A helical minibinder against YdbP

The starting design is an 89-residue minibinder that rests mainly its first and third helices against YdbP, a thioredoxin-like protein from Bacillus subtilis. All structures and binding effects here are computed, not measured.

Target: MKKITTNEQFNELIQSDKEIIVKFYADWCPDCTRMNMFIGDILEEYNQNDWYELNKDELPDLAEKYQVMGIPSLLIFKNGEKTAHLHSANAKTPEEVTEFLSEHIS

Starting binder: QSLLARVAAIFVDLIEKAGENITKEGFKEILDSLEKAARILIELGEPKREIISALDHIFAYYVYYVPDDEEMLEFGKKEYEEVRRRLEQ

This is the structural model for those sequences.
């Protein structure tokens, strides 16, 4: 996943006409480490979508704006708008993440 | 795992074990214990910003288990914000 490091970069990327997937994480987060261990096969399955990650602690204004408090969270954007949000409590297994993507990615 | 990561995992587990049966008293006890742990982490040199972020993360699990319960949401938000404010000082 390519890392987003600025608000400006994020605001440009979410304008995409295609669904993009953004992972919000933090360096201290053990569930984020667990997701990193299983997400590889899912990235291959959804390789037609652009995947990004951002550190919630480096970009706290974006986390606040999109109501991301639990991590990791997966958010989907299209045409400047958040179209889906996977809360961290539902992002613990490959099956949960895949089900979310199948429901929200065309 | 960092010490902060281990502390955060413990408190998330406490909330998830209660699940939808979480009570006002139970959550207040969790927050009181978490505040004590957070102050120890500050004394040990953990970044306050990350400790606050972990508090936010833990509160997200409370909200997850009491959706559409306005009374529980208002109670939890008030208690969480008081702890958050105290730790930010």
């Amino acid at each position: 996943m390519k890392k987003i490091t600025t608000n400006e970069q994020f605001n440009e990327l979410i304008q995409s006409d295609k669904e993009i997937i953004v992972k919000f994480y933090a360096d201290w987060c053990p569930d984020c480490t667990r997701m990193n261990m299983f997400i590889g096969d899912i990235l291959e399955e959804y390789n037609q979508n652009d995947w990004y990650e951002l550190n919630k602690d480096e970009l706290p204004d974006l986390a606040e704006k999109y109501q991301v408090m639990g991590i990791p969270s997966l958010l989907i954007f299209k045409n400047g708008e958040k179209t889906a949000h996977l809360h961290s409590a539902n992002a613990k297994t490959p099956e949960e993440v895949t089900e979310f993507l199948s429901e929200h990615i065309s | 795992q960092s010490l902060l990561a281990r502390v955060a995992a413990i408190f998330v587990d406490l909330i998830e074990k209660a699940g939808e049966n979480i009570t006002k008293e139970g959550f207040k006890e969790i927050l009181d214990s978490l505040e004590k742990a957070a102050r120890i982490l500050i004394e040990l040199g953990e970044p306050k910003r990350e400790i606050i972020s972990a508090l936010d993360h833990i509160f997200a699990y409370y909200v997850y288990y009491v959706p559409d319960d306005e009374e529980m949401l208002e109670f939890g938000k008030k208690e969480y914000e008081e702890v958050r404010r105290r730790l930010e000082q």

The binder's Leu4, Ala5, Ala8, Glu50, Ala54 and His57 surround target Trp28, while its Asp56, Ala60 and Tyr80 gather around target Met69. Its Tyr61 and Tyr64 lie against the target loop containing Ser88 and Ala89. Each round makes one or two swaps in the incumbent, the best binder so far.

Round 1 tries Q1W, which is predicted to be harmless but no advantage. Binder Gln1 only grazes target Pro30, whereas tryptophan rests against it. A contact at a presumably mobile chain end may be worth little, and the incumbent stays.

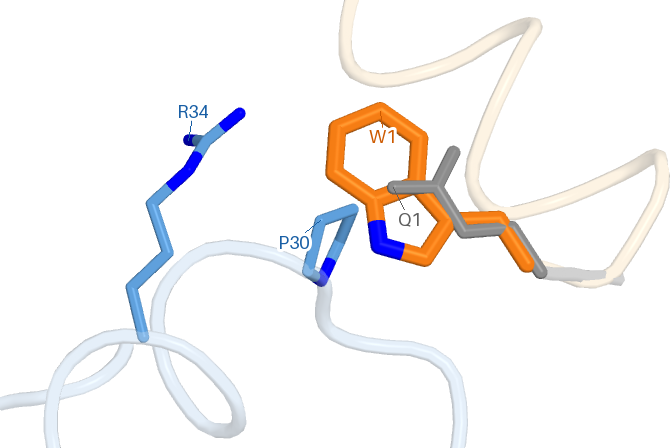
Q1W near target Pro30 and Arg34, with the old side chain gray, the new one orange and target residues blue. Only one of the repeated predictions is pictured each time, with dashes for its possible hydrogen bonds; the discussion ignores those that don't recur across predictions.

Round 2 pairs Y61I with Y64V, and predicted affinity is lower. The binder's tyrosines cover target Ala89 and hydrogen-bond to target Ser88 and Asn90. Isoleucine and valine side chains cannot make those bonds, but the variant has no reliable placement, and neither swap can be blamed alone.

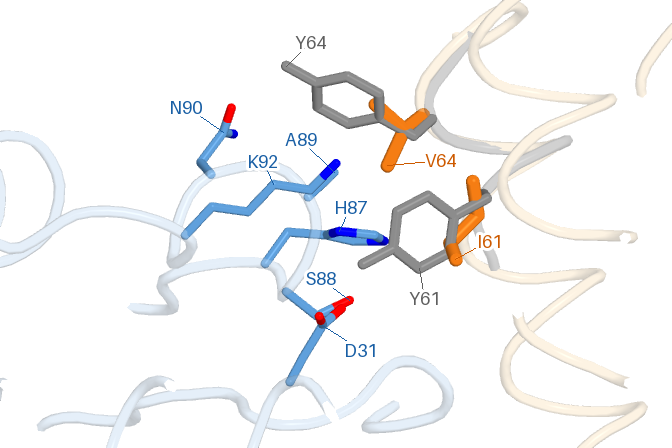
Y61I and Y64V laid onto the earlier pose, near target Ser88, Ala89 and Asn90.

In round 3, E50K and A54L together are expected to help. Binder Glu50 sits near the like charge of target Asp57, while lysine lies against that acid, probably relieving repulsion. Leucine keeps alanine's contact with target Trp28 and offers the ring more nonpolar surface. The credit cannot be divided, and both swaps enter the incumbent.

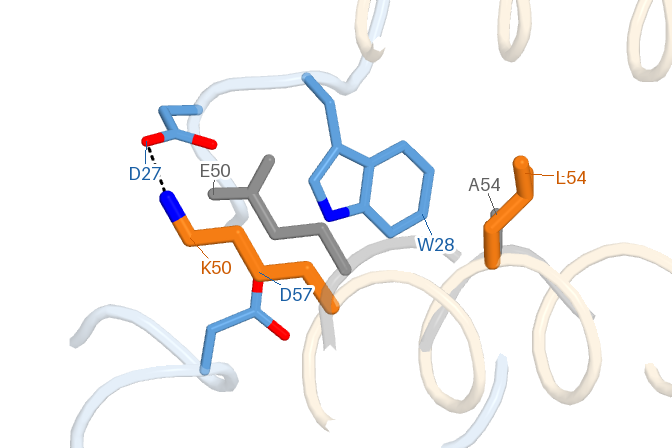
E50K and A54L beside target Asp27, Trp28 and Asp57.

Round 4 combines A8Y and R49K, which are predicted to be very damaging. Binder Ala8 touches target Trp28, and binder Arg49 touches target Pro60. The variant finds no convincing fit; tyrosine may crowd the tryptophan, though the lysine could also contribute.

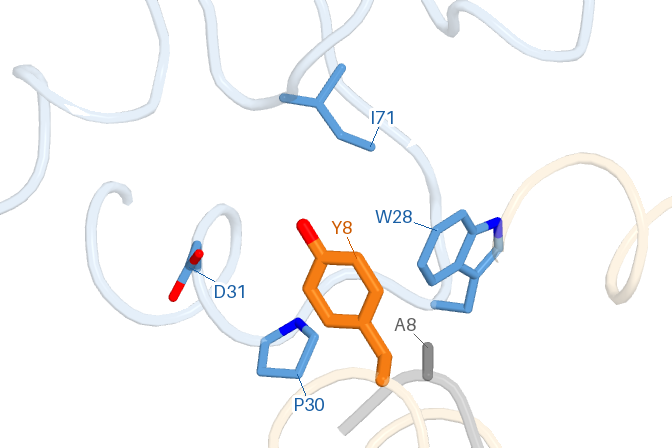
A8Y near target Trp28, Pro30, Asp31 and Ile71.

With A8M and R49F in round 5, predicted affinity is much lower. The same contacts with target Trp28 and Pro60 are at stake, and the new arrangement is uncertain. Even flexible methionine may be too large for the alanine's space, but that swap is not isolated.

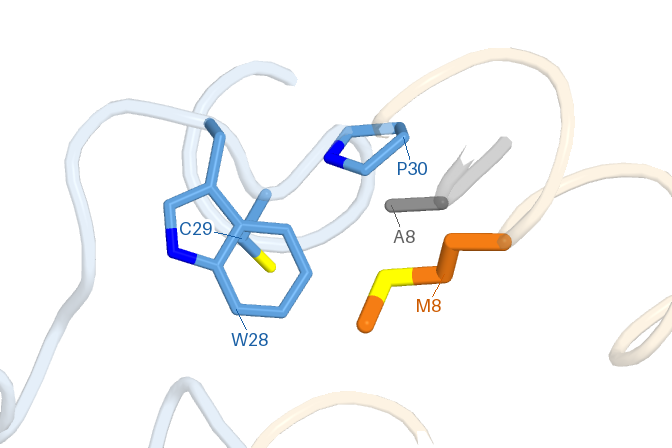
A8M near target Trp28, Cys29 and Pro30.

Round 6 makes K50E and D56G, and the modelled interface deteriorates. Glutamate puts a negative charge near target Asp27 and Asp57, while glycine gives up most of binder Asp56's contact with target Met69. Repulsion and lost packing are both plausible costs.

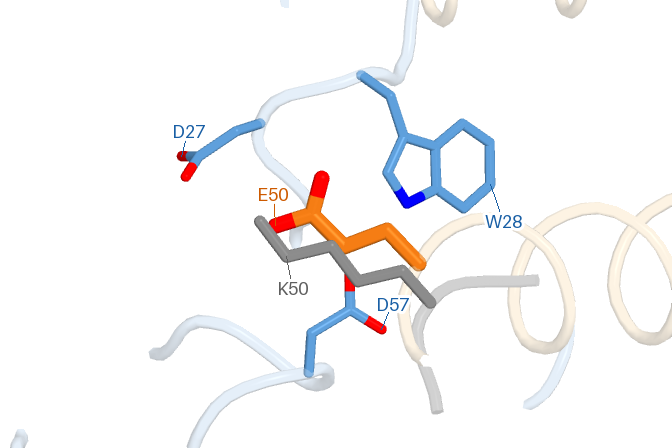
K50E beside target Asp27, Trp28 and Asp57.

Round 7 introduces S53L and A60N, a pair expected to hurt badly. Binder Ser53 hydrogen-bonds to target Lys56 and Asp57, and binder Ala60 sits against target Met69. No dependable pose emerges, perhaps because a greasy group enters a polar site and a polar group enters a greasy one.

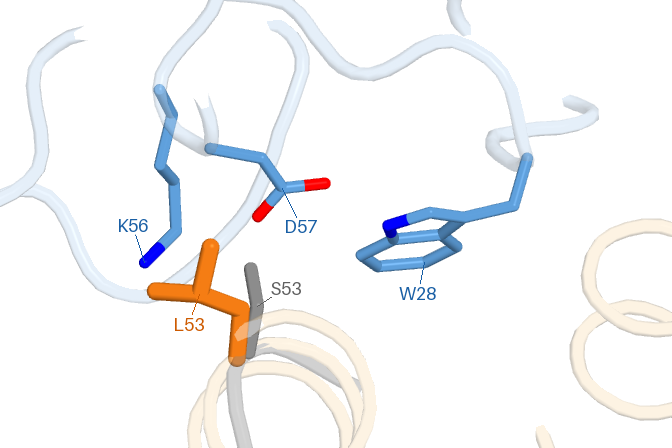
S53L laid onto the earlier pose, near target Trp28, Lys56 and Asp57.

In round 8, S53Q alone is predicted to be very harmful. Glutamine could in principle replace serine's hydrogen bonds to target Lys56 and Asp57, yet the binder cannot be placed with confidence. Together with the leucine variant, this suggests the position needs a short side chain.

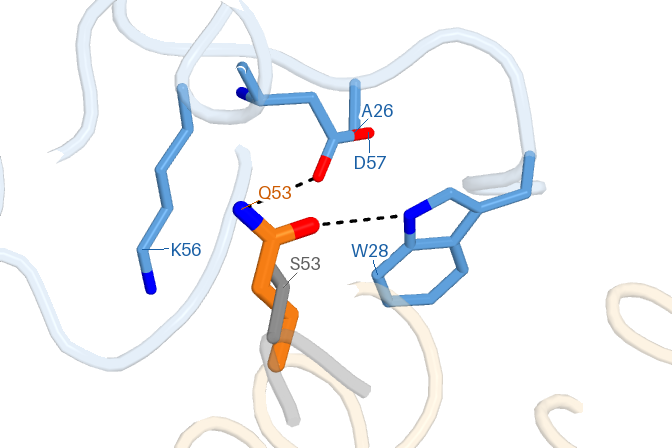
S53Q among target Ala26, Trp28, Lys56 and Asp57.

Round 9 tests L54Y, and predicted affinity is far lower. Alanine and leucine both fit against target Trp28 here, but tyrosine leaves the binding geometry unresolved. Its large, rigid ring probably exceeds the available room.

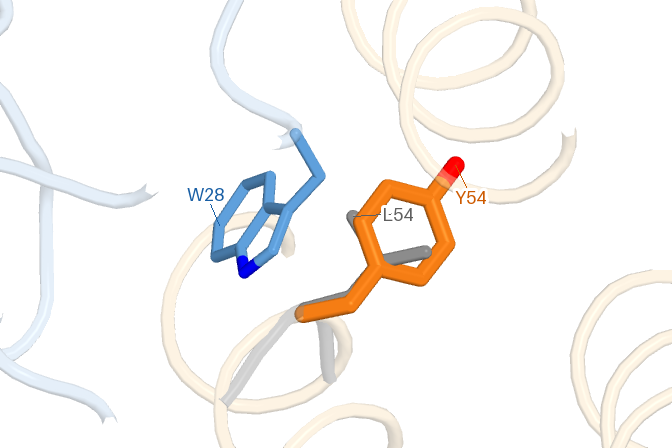
L54Y beside target Trp28.

Round 10 brings Y64G, and the modelled interface improves greatly. Binder Tyr64 lies on target Ala89 and hydrogen-bonds to target Asn90; glycine merely brushes the alanine. Elsewhere, binder His57 gains contact with target Cys29 and a hydrogen bond to target Asp31. Binder Glu16 moves its salt bridge from target Lys92 to Arg34, and binder Tyr61 loses its hydrogen bond to that lysine. Removing the ring may let the binder settle differently, so a side chain with good contacts can still be an obstacle. Y64G joins the incumbent.

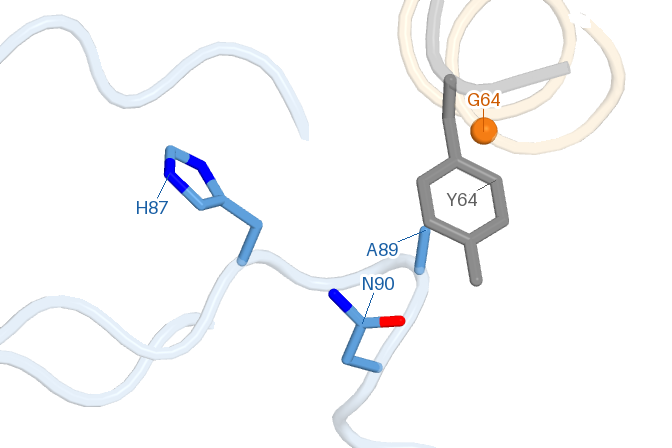
Y64G near target His87, Ala89 and Asn90.

H57R, in round 11, is predicted to be severely damaging. Binder His57 nestles among target Trp28, Cys29, Gly70 and Ile71, hydrogen-bonding to the target's Asp31 and Ile71 backbone. Arginine yields no trustworthy pose, probably because its long chain cannot reproduce the compact ring's geometry.

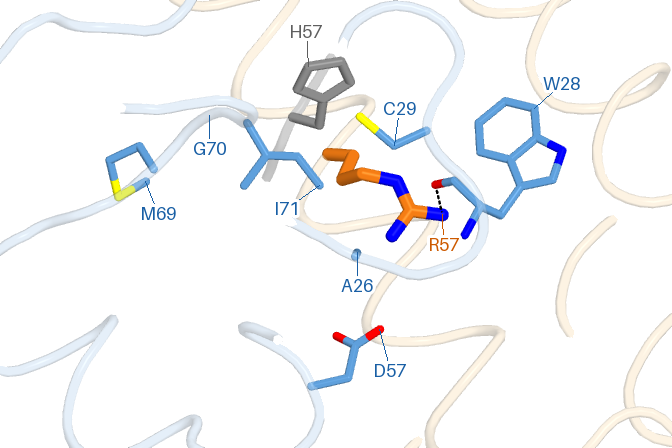
H57R among target Trp28, Cys29, Gly70 and Ile71.

Round 12 tries E16D, which is expected to hurt greatly. The shorter acid remains near the negative target Asp31 but pairs with target Lys92 instead of Arg34. Binder His57 loses its contact with target Cys29 and its bond to target Asp31, and binder Tyr61 stops packing against that aspartate. Reach seems to matter even when charge is preserved.

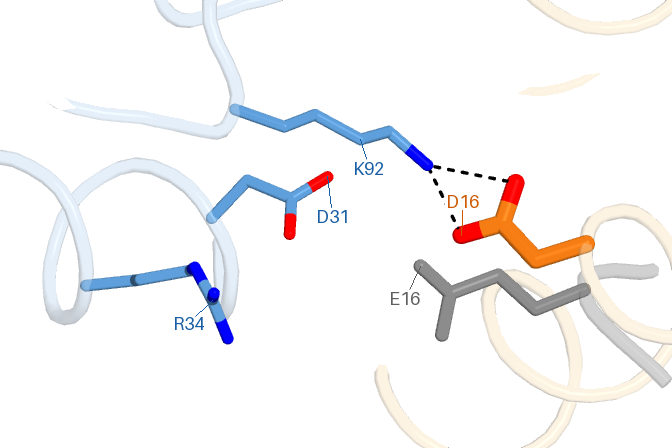
E16D near target Asp31, Arg34 and Lys92.

With V12T in round 13, the modelled interface deteriorates sharply. Both side chains touch target Pro30, but threonine replaces a methyl with a hydroxyl, a poorer partner for that nonpolar ring. Binder Glu16 switches from target Arg34 to Lys92, and binder His57 loses the contacts gained in round 10, suggesting a wider shift in seating.

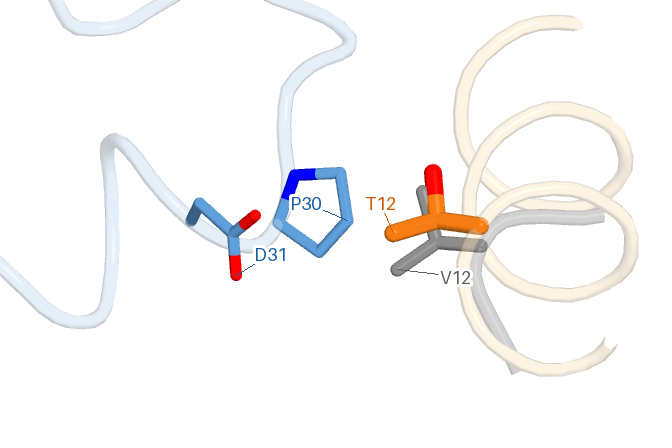
V12T beside target Pro30 and Asp31.

Round 14 makes R49K alone, and predicted affinity is much lower. Arginine lies against target Asp57 and Pro60, whereas lysine scarcely reaches the aspartate; binder His57 also loses target Cys29. Arginine's length and broad tip may supply what charge alone cannot. This also cautions against blaming round 4 solely on A8Y.

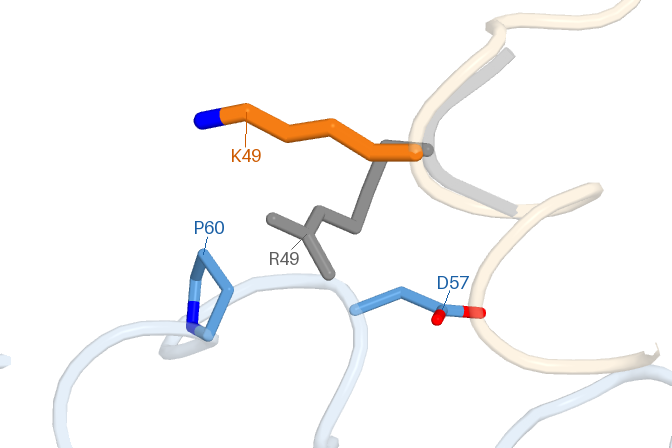
R49K near target Asp57 and Pro60.

In round 15, F59N is predicted to be highly harmful. Both residues only skim target Met69, so the contacts do not explain the result. Asparagine, a poor helix former, might weaken the binder's own fold.

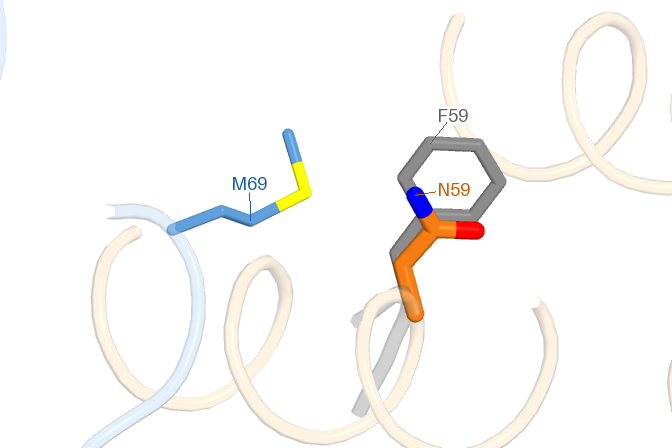
F59N beside target Met69.

Round 16 couples L4E with E16Q, and the pair is expected to hurt severely. One swap puts a charge where binder Leu4 meets target Trp28, and the other removes the charge that pairs with target Arg34. Either could be costly, but the variant's placement is too uncertain to show new contacts.

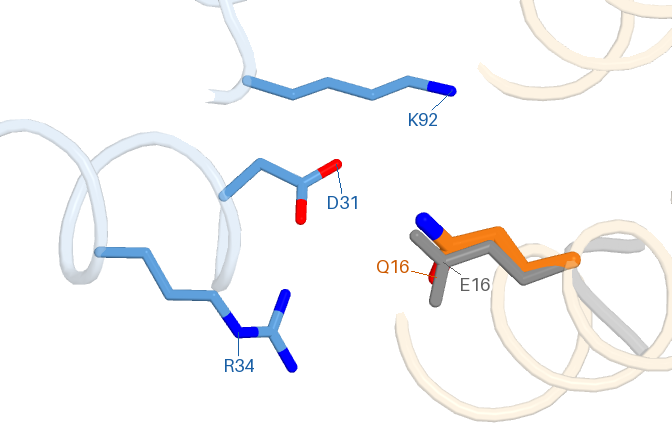
E16Q near target Asp31, Arg34 and Lys92.

Round 17 tests Y61K, which is predicted to be advantageous. Binder Tyr61 hydrogen-bonds to target Asp31 and touches target Lys92; lysine instead forms a salt bridge with the aspartate, a likely source of the gain. Binder Phe59 also settles onto target Met69, although binder Arg49 loses target Asp57 and binder Ser53 loses its bond to target Lys56. The swap is kept.

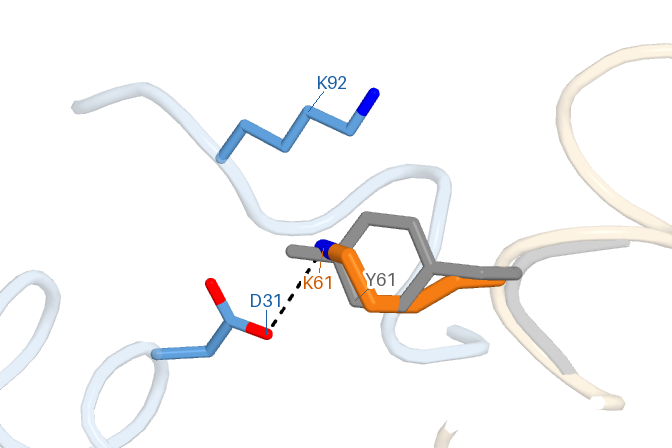
Y61K near target Asp31 and Lys92.

The best design overall carries E50K, A54L, Y61K and Y64G. Its interface is modelled with confidence, and its predicted affinity is much higher than the starting design's.

Final binder: QSLLARVAAIFVDLIEKAGENITKEGFKEILDSLEKAARILIELGEPKRKIISLLDHIFAKYVGYVPDDEEMLEFGKKEYEEVRRRLEQ

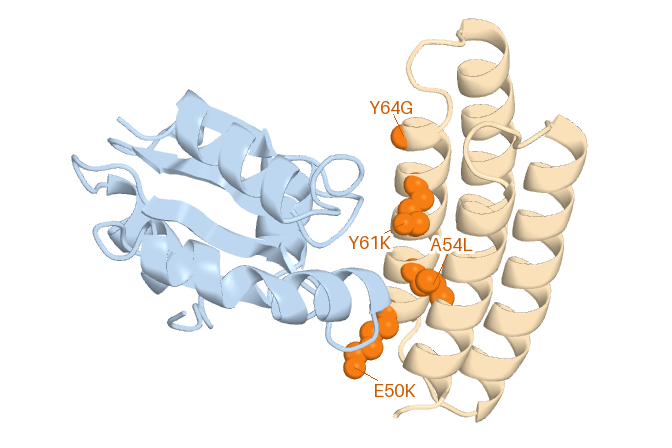
The final complex, with the target pale blue, the binder pale orange and side chains that differ from the start as orange spheres.

The predictions favor a binder that encloses target Trp28 with small or medium nonpolar side chains, here its Leu4, Ala5, Ala8 and Leu54, and covers target Pro30 with its Val12. Binder His57 supplies central packing and hydrogen bonds, while the binder's Asp56, Phe59, Ala60 and Tyr80 surround target Met69.

Around that core, they favor complementary side chains of suitable length: binder Lys50 and a short, polar Ser53 at target Asp57, binder Lys61 at target Asp31, binder Glu16 at target Arg34, and binder Arg49 at target Pro60. Glycine is preferred to tyrosine at binder position 64. They disfavor extra bulk at binder position 53, tyrosine at 54, polar replacements at 12 and 59, and probably an acid at 50. Even swaps that preserve charge at binder positions 16 and 49 carry a large predicted cost.